# Mutating a minibinder against a bacterial Holliday junction resolvase

The starting design is a 72-residue helical minibinder that lays its first helix across a patch of helices and loops on a bacterial Holliday junction resolvase. All structures and binding effects here are computed predictions, not experimental findings.

Target sequence: MRESIFHGEWMKSWRHHYPGCHIVKVPDMPKTAGARFLPPKPYDIYAVWNGRFYAMELKLRTDLGGFPFKEATEWQINNLKEAKENGACAYFVMNYRVSAISERQRKKVGFDKKRLNWAFFIDVEDLTEVDSSLDAKSVPFKFMLESPLFKSIEKEGEFWDIPAFTAYGGKE

Starting binder sequence: SSRKILVLGYIAIYLYYDRGDEKKALELLREIAKIAKDKDDVEVLEKLLKRVDPDSELGKAIREIIESVLSQ

Near the start of that helix, binder R3 and K4 meet target D126 and E129. Binder V7, Y10, I11 and Y14 follow a largely nonpolar surface that includes target V130, L134, F143, P148 and L149. Binder D18 reaches target K142, and R51, from the third helix, rests against target P148.

Every mutation is in the binder, in its first helix unless stated otherwise. Each trial modifies the best design so far, the incumbent, and is compared with it.

## R3→V

R3 forms a salt bridge with target D126 and a hydrogen bond to the backbone of target E172. Does R3→V enhance binding?

No, predicted binding is diminished. Valine only grazes D126. Binder K4 gains a salt bridge to target E129, but this and small packing changes apparently cannot replace the arginine.

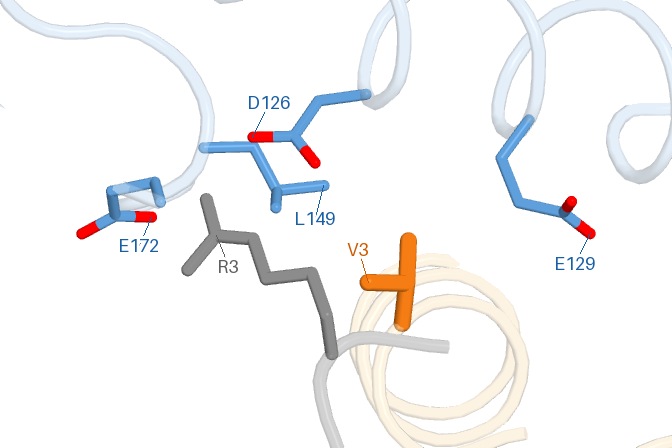
R3→V near target D126, E129 and E172, with the old side chain gray, the new one orange and target residues blue. Here and below, any dashes link polar atoms that lie close in one sampled model; the text counts only contacts that most of the models share.

## V7→W

V7 nestles against target D126, E129 and L149. Does V7→W weaken or strengthen the association?

It weakens the predicted association greatly, and the binder cannot be placed reliably. The indole ring is probably too large for this site.

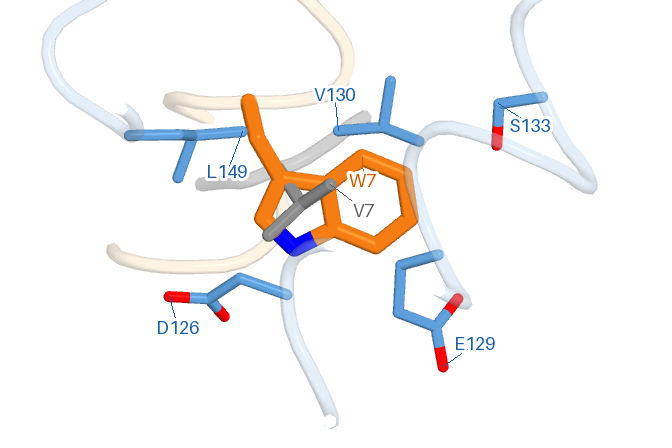
V7→W with target D126, E129, V130 and L149.

## L8→F

L8 lightly brushes target E129 and S133. Would you expect L8→F to loosen the binder's hold?

Yes, the modelled hold loosens. Phenylalanine leans on E129, but an aromatic ring is likely a poor partner for a carboxylate.

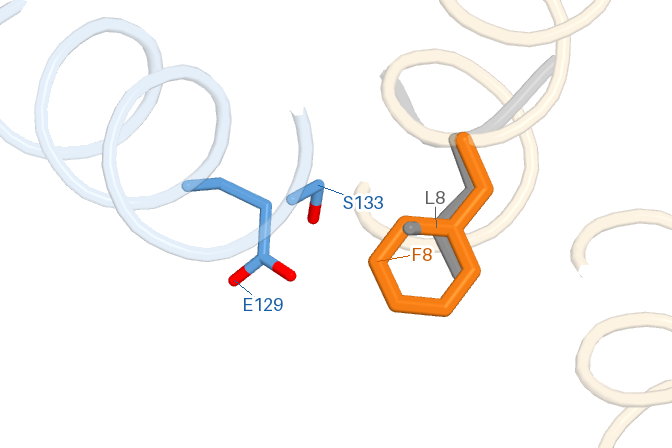
L8→F beside target E129 and S133.

## L15→Y

L15 makes only glancing contact with target L134. What does L15→Y do to the interaction?

It tightens the predicted interaction, and this variant becomes the incumbent. Tyrosine lies against L134 and hydrogen-bonds to the backbone of target D135, while binder V7 gains contact with target V130. The longer side chain seems to suit a loop offering both nonpolar surface and exposed backbone.

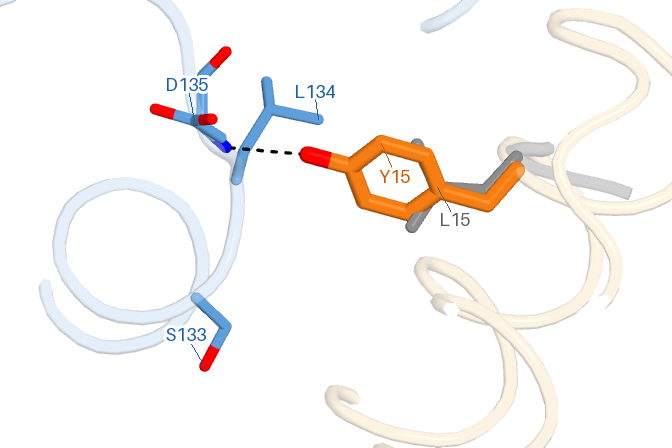
L15→Y beside target S133, L134 and D135.

## V7→A + Y15→R + D18→E

V7 contacts target E129, V130 and L149, and Y15 engages L134 and D135. D18 pairs with target K142 but lies near the like-charged E146. Do these mutations reduce binding?

Yes, predicted binding falls sharply, and no dependable binding arrangement emerges. Lost packing at positions 7 and 15 is plausible, but no single mutation can be blamed.

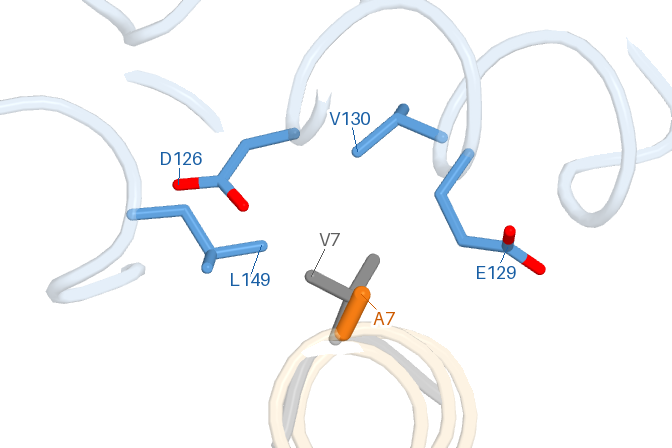
V7→A near target D126, E129, V130 and L149, with the variant overlaid on the earlier design's pose.

## R3→Y

In the incumbent, R3 keeps its salt bridge to target D126. Does R3→Y sacrifice binding strength?

Yes, a great deal of predicted strength is sacrificed. Tyrosine rests against target E125 instead. Like valine, it lacks the positive charge this acidic patch appears to favor.

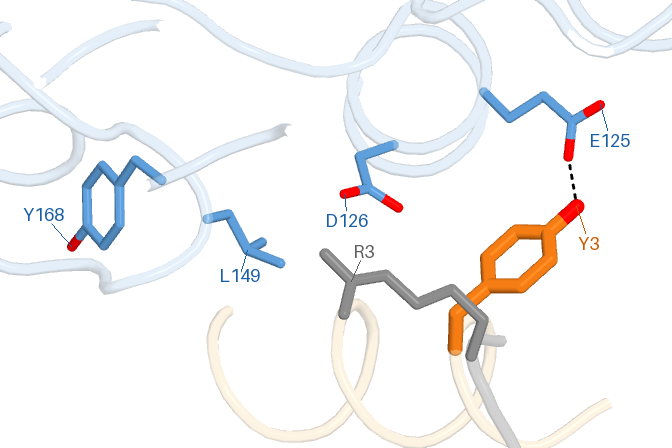
R3→Y near target E125 and D126.

## R51→I

R51, in the third helix, lies against target P148. Is binding enhanced by R51→I?

No, computed binding is diminished. Isoleucine makes no lasting contact with the target, probably because it lacks arginine's reach.

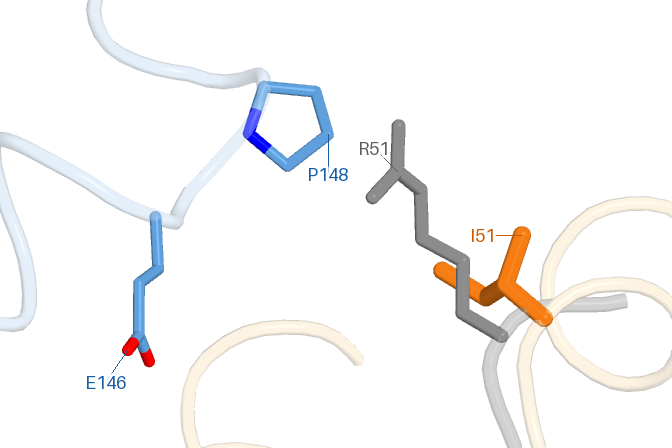
R51→I near target E146 and P148.

## R3→E

R3 is the positive partner of target D126. Does R3→E weaken or strengthen the association?

It weakens the modelled association. Glutamate still touches D126, but like charges now sit together, which probably accounts for the loss. The contacts do not explain why tyrosine fares worse still.

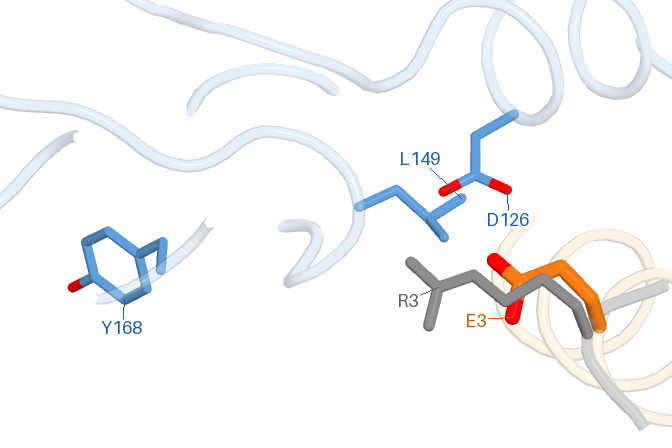
R3→E near target D126 and L149.

## R3→T + K4→H + Y10→D

R3 pairs with target D126, K4 lies along E129, and Y10 covers P148 and L149. Would you expect this combination to loosen the hold?

Yes, the predicted hold loosens greatly. T3 only skims D126 and E129, while H4 hydrogen-bonds to E129. D10 moves to target F143 and S147, hydrogen-bonding to the serine, and binder L6 meets L149. Losing a salt bridge and an aromatic cover may outweigh these gains, though the effects cannot be separated.

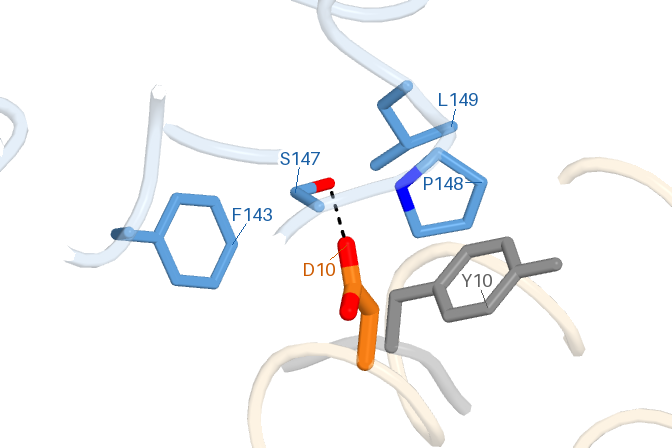
Y10→D among target F143, S147, P148 and L149.

## Y15→F

Y15 touches target L134 and hydrogen-bonds to the D135 backbone. What does Y15→F do to the interaction?

It loosens the predicted interaction. Phenylalanine keeps the L134 contact but loses the hydrogen bond. Since only the hydroxyl is removed, that group likely contributes to tyrosine's advantage.

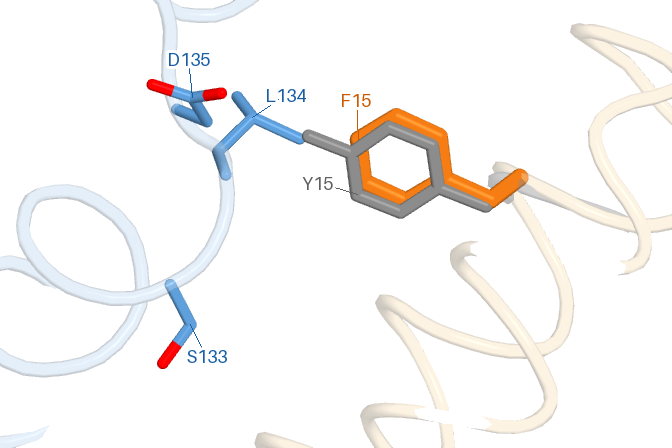
Y15→F beside target L134 and D135.

## K24→L

K24, in the second helix, has no persistent contact with the target. Does K24→L reduce binding?

Yes, it reduces predicted binding. Leucine makes no persistent contact either, so the contacts do not explain this result.

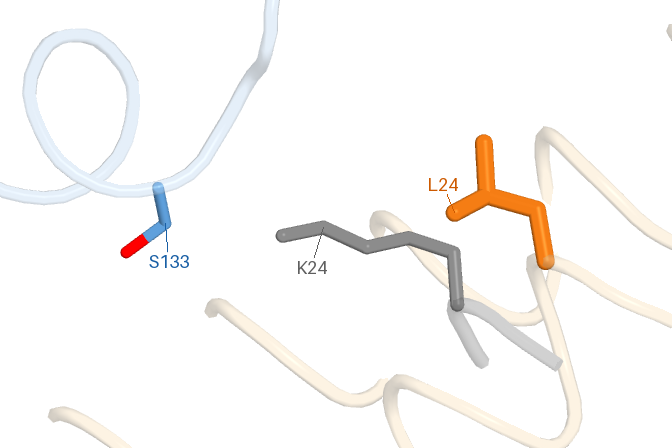
K24→L shown with target S133.

## L8→S + I11→Y + Y15→L

L8 grazes target E129 and S133, I11 sits against S133 and F143, and Y15 engages L134 and D135. Do these mutations sacrifice binding strength?

Yes, modelled strength drops, and the binder shifts position. S8 brushes S133, Y11 meets L134, and L15 loses steady contact. Binder Y10 leaves target L149, while R3 meets target E129 and approaches the like-charged K84. The shift may accommodate the larger residue 11, but the individual effects are unresolved.

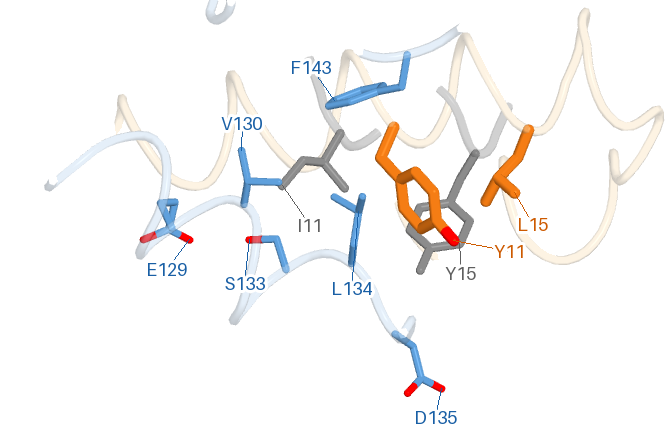
I11→Y and Y15→L near target S133, L134, D135 and F143.

## I11→Y

I11 fits against target S133 and F143. Is binding enhanced by I11→Y alone?

No, predicted binding is greatly diminished, and the binder has no trustworthy placement. Tyrosine probably crowds the interface. The smaller neighbors at positions 8 and 15 in the previous trial may have eased that crowding.

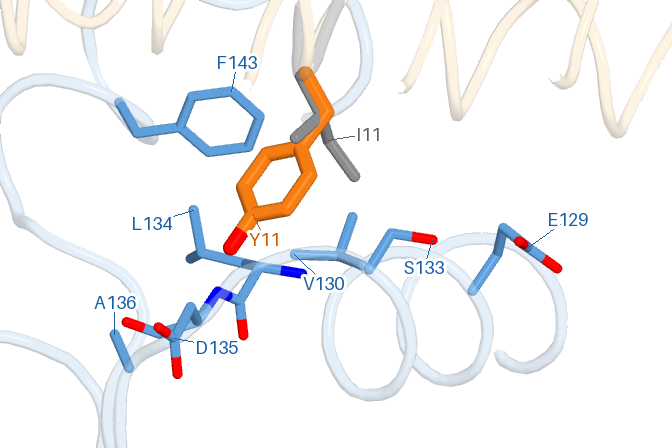
I11→Y near target S133, L134 and F143, with the variant overlaid on the earlier design's pose.

## D18→T

D18 forms a salt bridge with target K142, close to the negative E146. Does D18→T weaken or strengthen the association?

It strengthens the predicted association and joins Y15 in the incumbent. Threonine touches both residues and hydrogen-bonds to E146, while binder R3 gains contact with target E172. Replacing repulsion with a hydrogen bond seems worth more here than the lost salt bridge.

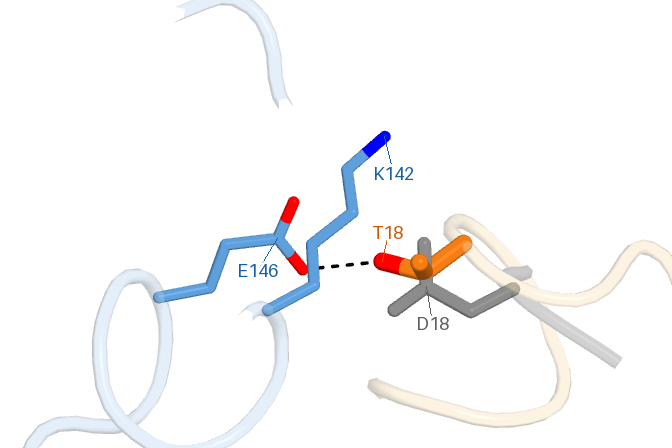
D18→T beside target K142 and E146.

## L6→R

L6 makes no sustained contact with the target. Would you expect L6→R to loosen the hold?

No, the computed hold tightens, and R6 is carried forward. It forms a salt bridge with target D126 and touches L149. Binder R3 leaves target E172, pairs with D123 and contacts E125, though it also nears K84. Binder Y15 loses its hydrogen bond, a cost that fuller pairing with the acidic patch probably outweighs.

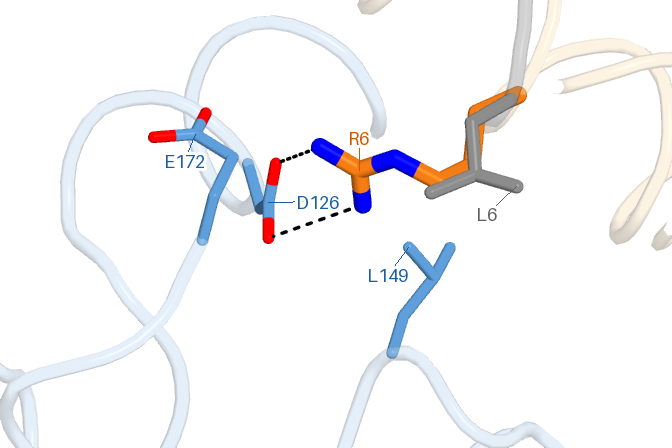
L6→R near target D126, L149 and E172.

## L8→K + Y10→H + I11→V

L8 now rests on target S133, Y10 covers P148 and L149, and I11 contacts S133, L134 and F143. What do these mutations do to the interaction?

They tighten the predicted interaction, and all three are kept. K8 forms a salt bridge with target E129 and a hydrogen bond to S133, while the smaller H10 and V11 retain their predecessors' partners. Binder Y15 regains its hydrogen bond, V7 adds target D126 and Y14 adds L134. K4 loses a salt bridge to E129, and R6 leaves L149. Better polar pairing and a closer fit may both help, but no mutation is tested alone.

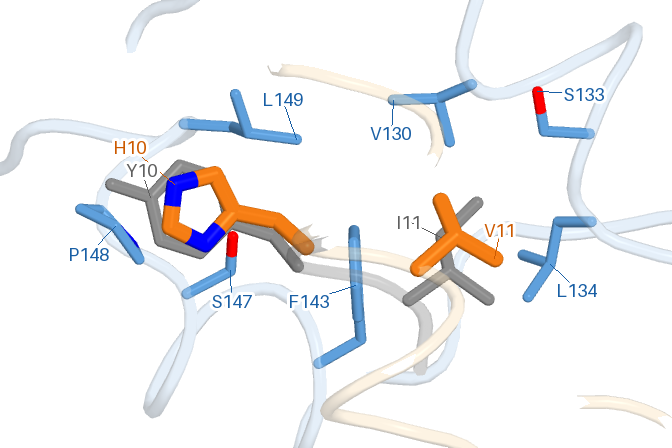
Y10→H and I11→V among target S133, L134, F143, P148 and L149.

## The resulting design

The best design overall carries L6→R + L8→K + Y10→H + I11→V + L15→Y + D18→T. It is predicted to bind far better than the start, with a confidently modelled interface.

Final binder sequence: SSRKIRVKGHVAIYYYYTRGDEKKALELLREIAKIAKDKDDVEVLEKLLKRVDPDSELGKAIREIIESVLSQ

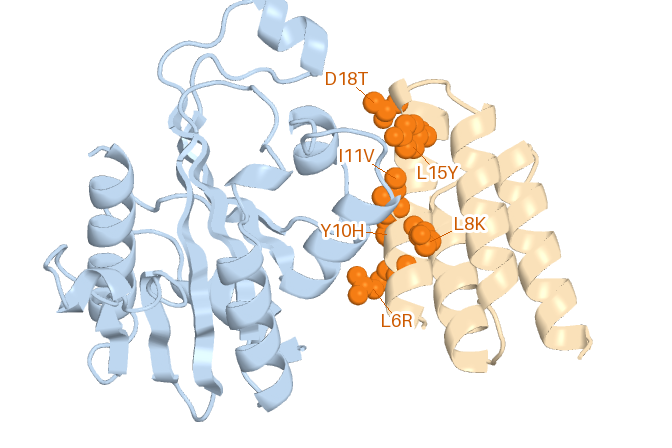
The final complex, with the target pale blue, the binder pale orange and side chains that differ from the start as orange spheres.

## What this target wants from a binder

The predictions favor positive side chains early in the first helix, facing target D123, E125, D126 and E129. Arginine suits binder positions 3 and 6, and lysine at 8 belongs to a favorable combination.

In the middle, they favor compact nonpolar residues at binder positions 7 and 11, against target V130, L134, F143 and L149. A ring at position 10 covers target P148 and L149, and binder Y14, never mutated, lies over target L134, P140 and F143.

Farther along, they favor tyrosine at 15, able to reach the backbone of target D135, and a neutral hydrogen-bonding residue such as threonine at 18, beside target K142 and E146. Binder R51 supplies the reach to target P148.

They disfavor removing the positive charge at binder position 3, bulky aromatics at 7 or 11, phenylalanine at 8 or 15, isoleucine at 51 and, for reasons the contacts leave open, leucine at 24.